Side-chain replacements in a minibinder against a Megamonas funiformis sigma factor

The target was a sigma-70 family RNA polymerase sigma factor from Megamonas funiformis.

Target sequence: IMNIKQPLLKDIIKKSLKGDINAQKCLIKRFNAKLWKLSYQIDRENAEDIYQDLLLFLFELLLKISLDKFTEGGLINYINTSLNHEMIHIRKRIYTKNKNEISLLDKELIVENQYQKIEESLFLKSIKSYLKKDEWELLIALEVLNISVVKLSEIYNVSVQAIYQKKKRIQHKIKTIYLS

Starting minibinder sequence: MEKLNREELMDILRFYAAHFAAFVKKNRSKFTADEIKGFKAAYRAWRKNMRKKDLAGAAEAMVRYLDSLPEEKKNTLVKPHYEMFKALYAQASQ

Computed backbone of the complex, before any changes:
């Protein structure tokens, strides 16, 4: 029997957007742990600013989508997946900004720390054309964002084994590229 | 409006700043270029005050921006946001 007593996420969202303070508290409680976790993973020193950027993105998403077209699980999955993709986008923006602005400061020390990040980015760009879109997104989630396989299985609503098998296929493709 | 403790007030301020920013972006065509410039300045001031944990100053930044809008927009387009930020400012100032 479905738990009809629990408020549905879509109803909480609708009430929150209309100004219901208790629904807003509930919506915050539902996503706050993920928003803060992602914020610290992206940029610990600026986590509060990153949190606000993610929260803004969430509202942009909520104002755009047709809530009634989703099942409860589908809505949860769509929001979580969208937040993970936005995390990747924010990390890319920070990387590009740091590359451009750091030249104005203590370059020798900072440049040594940034060469590793730049090489990782150039490496990822060099292999991007060899991967399908979903493979690329999984690689970024695992290797750049350090999201666990268990968490990704929950986000993508697939088995842990399915994530591992896809990871292995991606690793094989990367090794093949290296040999050419 | 129900009295909020400080942690709740901080959470709700973050919520409404993001909600209003998303609303402005979605409805950009209903704001002049100067009004968008003003919003960007207000959002920067809001963020600066939140970093200092000055919740009254953060709410005030949004109220001052909303006060500056034409009466028609204050009474229609942005009325729910305006009323909420005024209520948040009142609580933050206690």
């Amino acid at each position: 029997i479905m738990n009809i007593k629990q408020p549905l996420l879509k109803d909480i969202i609708k009430k929150s957007l209309k100004g219901d303070i208790n629904a807003q508290k509930c919506l915050i409680k539902r996503f706050n742990a993920k928003l803060w976790k992602l914020s610290y993973q992206i940029d610990r020193e600026n986590a509060e600013d990153i949190y606000q950027d993610l929260l803004l993105f969430l509202f942009e998403l909520l104002l755009k989508i047709s809530l009634d077209k989703f099942t409860e699980g589908g809505l949860i999955n769509y929001i979580n997946t969208s937040l993970n993709h936005e995390m990747i986008h924010i990390r890319k923006r920070i990387y590009t900004k740091n590359k451009n602005e750091i030249s104005l400061l203590d370059k020798e020390l900072i440049v040594e720390n940034q060469y590793q990040k730049i090489e990782e980015s150039l490496f990822l760009k060099s292999i991007k054309s060899y991967l399908k879109k979903d493979e690329w997104e999984l690689l970024i989630a695992l290797e750049v964002l350090n999201i666990s396989v268990v968490k990704l299985s929950e986000i993508y609503n697939v088995s842990v084994q399915a994530i591992y098998q896809k990871k292995k296929r991606i690793q094989h493709k990367i090794k093949t590229i290296y040999l050419s | 409006m129900e009295k909020l403790n400080r942690e709740e007030l901080m959470d709700i301020l973050r919520f409404y700043a993001a909600h209003f920013a998303a609303f402005v972006k979605k409805n950009r065509s209903k704001f002049t270029a100067d009004e968008i410039k003003g919003f960007k300045a207000a959002y920067r001031a809001w963020r600066k005050n939140m970093r200092k944990k000055d919740l009254a100053g953060a709410a005030e930044a949004m109220v001052r921006y909303l006060d500056s809008l034409p009466e028609e927009k204050k009474n229609t387009l942005v009325k729910p946001h305006y009323e909420m930020f005024k209520a948040l400012y009142a609580q933050a100032s206690q």

Every structure and every effect on binding described here was predicted by computation, and none was measured.

The first round tested A18E in the binder's first helix, where alanine lay against target L55, L56 and F59. The replacement was predicted to impair binding severely, and no reliable bound arrangement emerged. A larger, charged side chain was probably hard to bury in this hydrophobic patch.

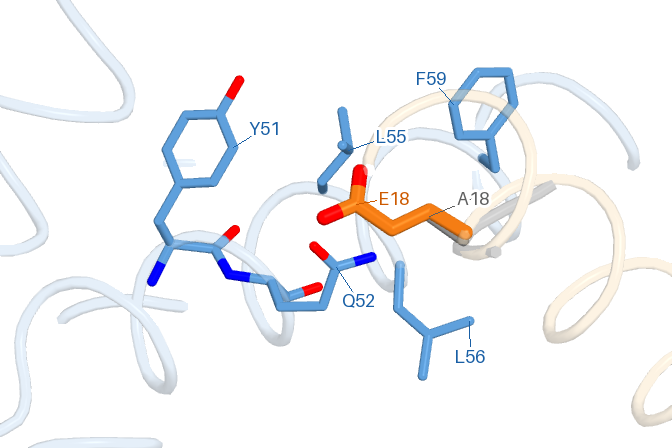
A18E overlaid on the earlier pose, with the old side chain in gray, the new one in orange, and target Y51, Q52, L55, L56 and F59 in blue. Each close-up shows one of several predicted models, with close polar atoms joined by dashes; the description keeps to bonds found in a majority of the models.

Round two made A18T at the same hydrophobic contact. This variant also ranked far below the starting design. It could not be placed reliably, which suggested that even threonine's modest bulk, its hydroxyl or its lower helix propensity suited the site poorly.

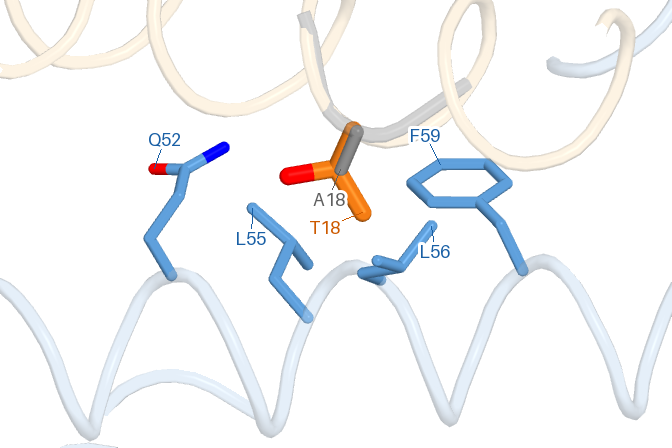
A18T overlaid on the earlier pose beside target Q52, L55, L56 and F59.

In round three, E2R changed a binder loop residue that only grazed target N22 and K25. The variant ranked lower. Arginine brought a positive charge close to target K25, making repulsion a plausible contributor.

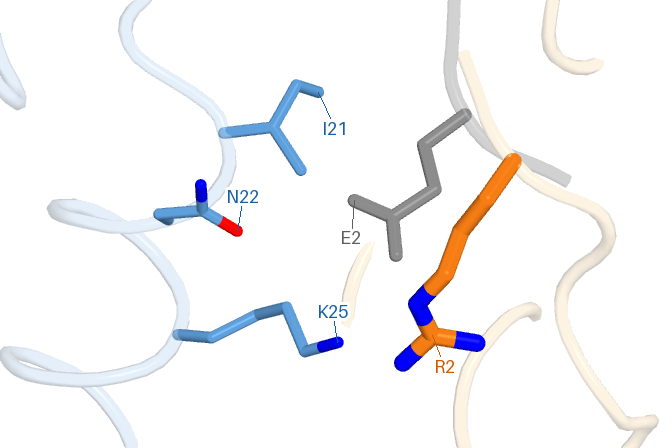
E2R beside target I21, N22 and K25.

Round four replaced the same peripheral glutamate through E2L, which was predicted to be damaging. Leucine merely brushed target I21 and N22. Since a neutral residue also fared worse, both results may have reflected the loss of a negative charge near target K25.

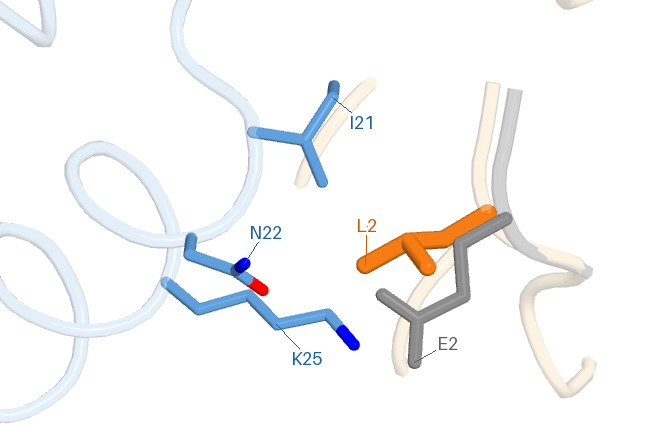
E2L near target I21, N22 and K25, with the old binder overlaid on the new pose.

Round five introduced K53R in a binder loop, where lysine formed a salt bridge with target E48. It was predicted to improve binding, and the variant became the working design. Arginine kept the same bridge. Its broad guanidinium group may have met the carboxylate more favorably, although the contacts alone did not explain the gain.

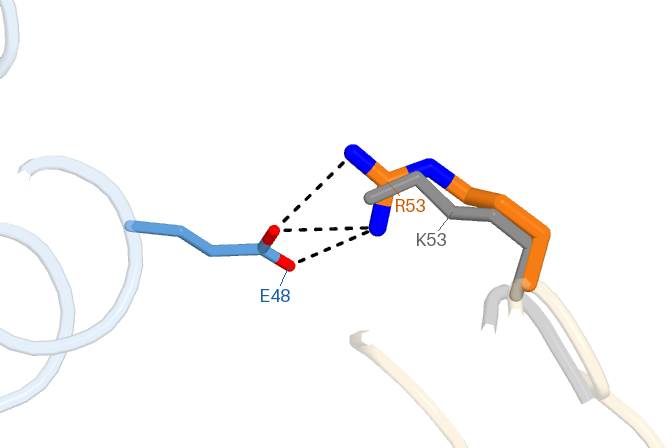
K53R beside target E48.

Round six applied A18L to the binder alanine facing target L55, L56 and F59. The variant ranked far below the working design and gave no dependable complex. Because leucine is hydrophobic and favors helices, its size was the likely difficulty.

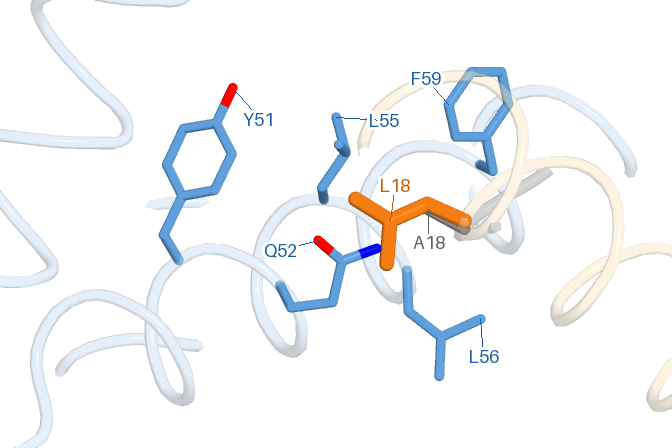
A18L overlaid on the earlier pose among target Y51, Q52, L55, L56 and F59.

In round seven, F15V replaced a first-helix phenylalanine that contacted target Q24, L27, I28 and F59. The replacement was predicted to be advantageous and was carried forward. Valine retained all these partners except L27. Binder Y16 now reached target G19, binder M84 met I21, and binder H19 hydrogen-bonded to the L17 backbone, while binder D11 and A18 lost contact with I28 and F59, respectively. The smaller hydrophobic side chain may have let its neighbors settle more closely against the target.

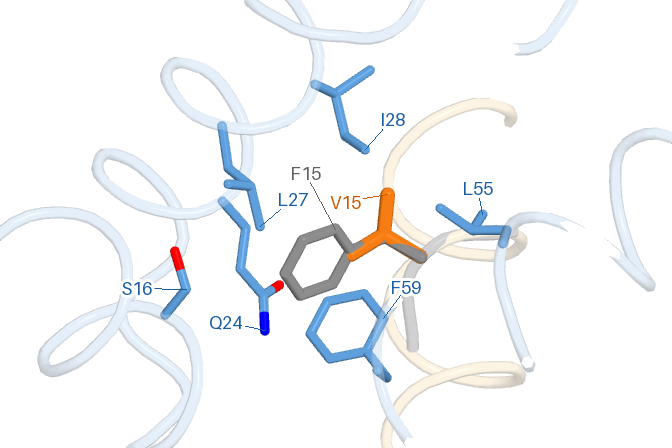
F15V among target S16, Q24, L27, I28, L55 and F59.

Round eight tested A22R farther along the first helix, where alanine rested on target F59 and E60. A large loss of binding was predicted. The binder adopted a different placement, in which arginine had no consistent partner. Although target E60 offered an opposite charge, there was probably too little room for so long a side chain.

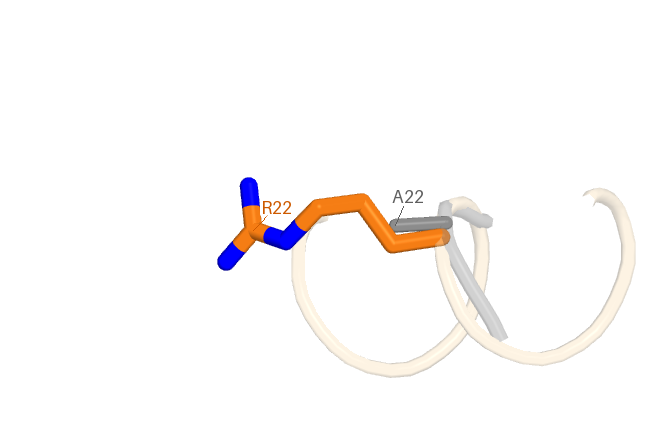
A22R with the old binder overlaid on the new pose and no target residue near enough to draw.

In round nine, Y16N altered a first-helix tyrosine lying against target G19 and Q24. The variant ranked higher and became the working design. Asparagine hydrogen-bonded to Q24, and binder E8, I12 and A18 gained packing against target K25, Q24 and F59, respectively, although binder H19 lost its bond to the L17 backbone. A compact amide apparently suited the target glutamine while allowing closer packing nearby.

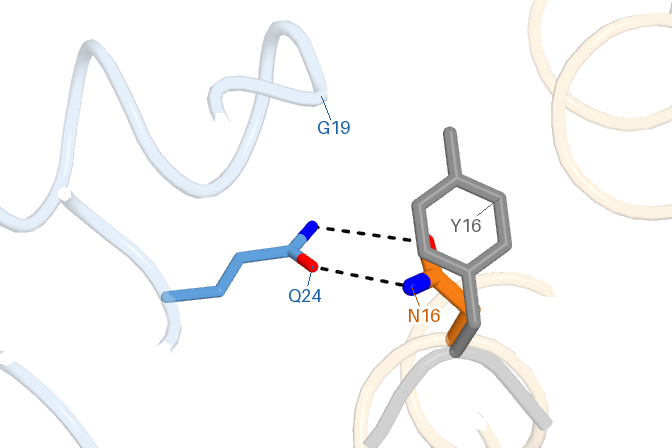
Y16N beside target G19 and Q24.

Round ten made R14V in the first helix. The arginine had formed a salt bridge with target E48, lain against Y51 and Q52, and shared a backbone hydrogen bond with Q52. The replacement was predicted to impair binding. The binder shifted, with valine touching target Q52, L55 and L56. Binder L4 and M10 gained contacts, while A18, H19 and A21 lost theirs with target L55, L63 and L56, respectively. The new packing seemingly could not repay these losses and the missing salt bridge.

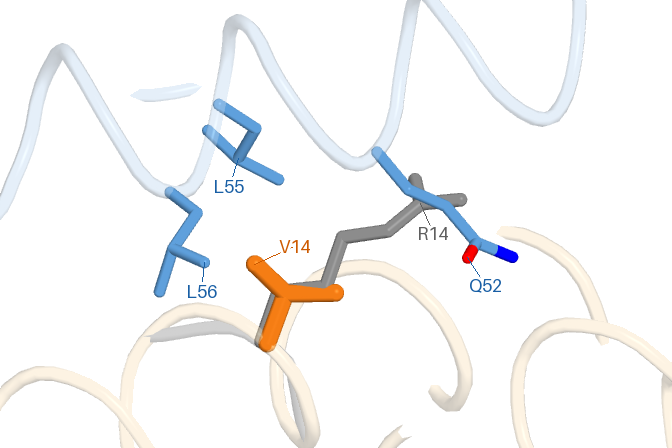
R14V near target Q52, L55 and L56, with the old binder overlaid on the new pose.

Round eleven examined H19Y, at a first-helix histidine touching target L17, F59 and L63. It was predicted to be tolerated, with no clear benefit, so the working design stood. Tyrosine preserved those contacts and hydrogen-bonded to the L17 backbone, but binder A18 lost touch with F59. These changes may have roughly cancelled.

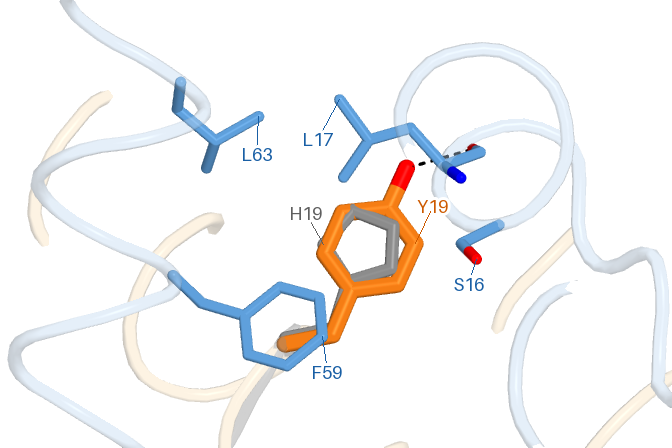
H19Y among target S16, L17, F59 and L63.

Round twelve returned to A18L, now in a binder carrying V15 and N16, whose alanine contacted target L55 and F59. The variant ranked lower, though by less than in round six. Leucine lay against target Q52, L55 and L56. Binder R14 gained contact with L55 and binder R47 bonded to the D49 backbone, but R14 lost its hydrogen bond to Q52 and binder A21 parted from L56. The altered background seemed to accommodate the bulk better, though still at a cost.

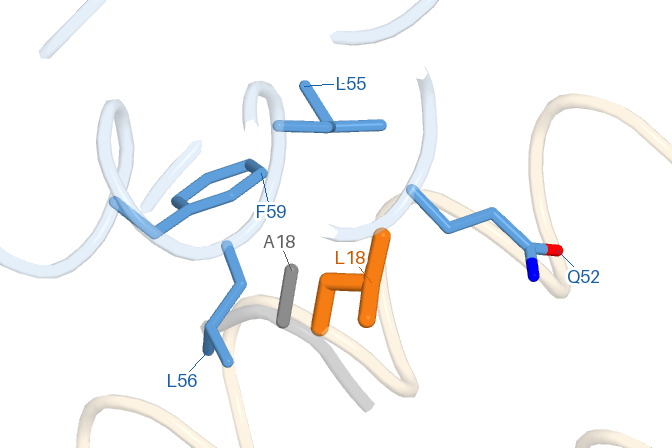
A18L among target Q52, L55, L56 and F59.

In round thirteen, H19R replaced the binder histidine next to target L17, F59 and L63. The variant ranked about level with the working design and was not retained. Arginine kept L17 and F59 and hydrogen-bonded to the backbones of target L17 and K18. Binder K26 took over packing against L63, while binder A18 lost F59. Position 19 thus appeared to accept different large side chains able to both pack and donate hydrogen bonds.

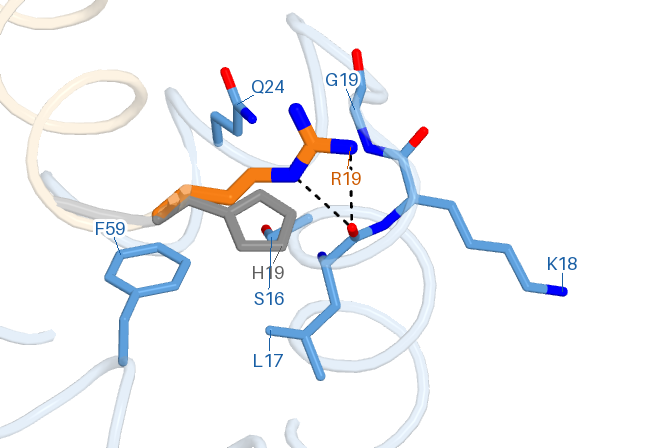
H19R near target S16, L17, K18, G19, Q24 and F59, with the old binder overlaid on the new pose.

Round fourteen tested V15L, where the binder's valine met target Q24, I28 and F59. Predicted binding was essentially unchanged, and valine stayed. Leucine reached the same partners, although binder A18 again lost F59. Either aliphatic residue seemed sufficient to fill this site.

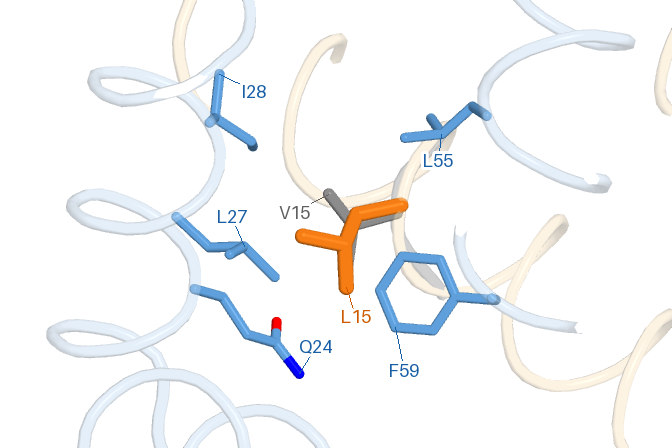
V15L among target Q24, L27, I28, L55 and F59.

Round fifteen introduced R47K in the second helix, where arginine lay against target D49 and formed salt bridges with D49 and D53. The replacement was predicted to be tolerated but was not adopted. Lysine only skimmed D49, and binder A18 lost F59. The bridges may have contributed little, or a nearby positive charge may have sufficed.

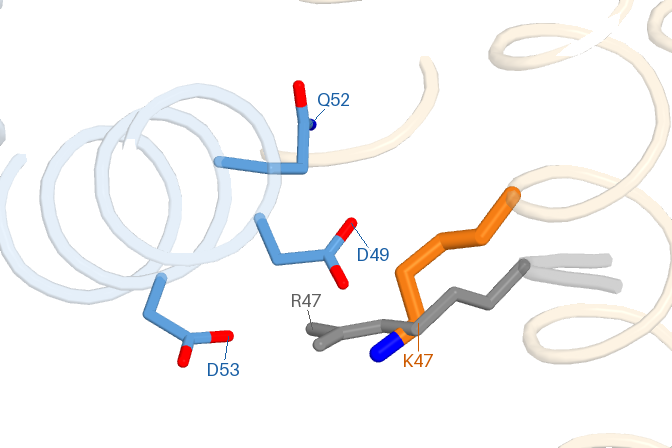
R47K beside target D49, Q52 and D53.

The best design overall carried F15V+Y16N+K53R. It ranked far above the starting design, and its interface was predicted with confidence.

Final sequence: MEKLNREELMDILRVNAAHFAAFVKKNRSKFTADEIKGFKAAYRAWRKNMRKRDLAGAAEAMVRYLDSLPEEKKNTLVKPHYEMFKALYAQASQ

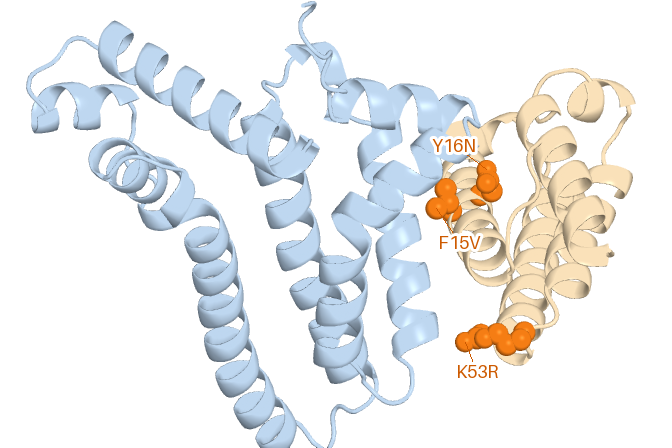
The final complex, with the target in pale blue, the binder in pale orange and the side chains that differ from the start as orange spheres.

Taken together, the predictions favored a binder whose first helix lay close against the hydrophobic surface around target L55, L56 and F59. Alanine was preferred at binder positions 18 and 22, and every larger residue tried there ranked lower. Position 15 favored valine over phenylalanine, with leucine comparable to valine, and position 16 favored a small amide bonding to target Q24. Position 19 accepted histidine, tyrosine or arginine.

Around this core, the predictions favored complementary charges: arginine at binder positions 14 and 53 facing target E48, arginine or lysine at 47 near target D49, and glutamate at 2 near target K25. The changes to avoid, on this computed evidence, were added bulk or buried charge at the closely packed alanines, a short hydrophobic residue in place of binder R14, and removal of the negative charge at position 2.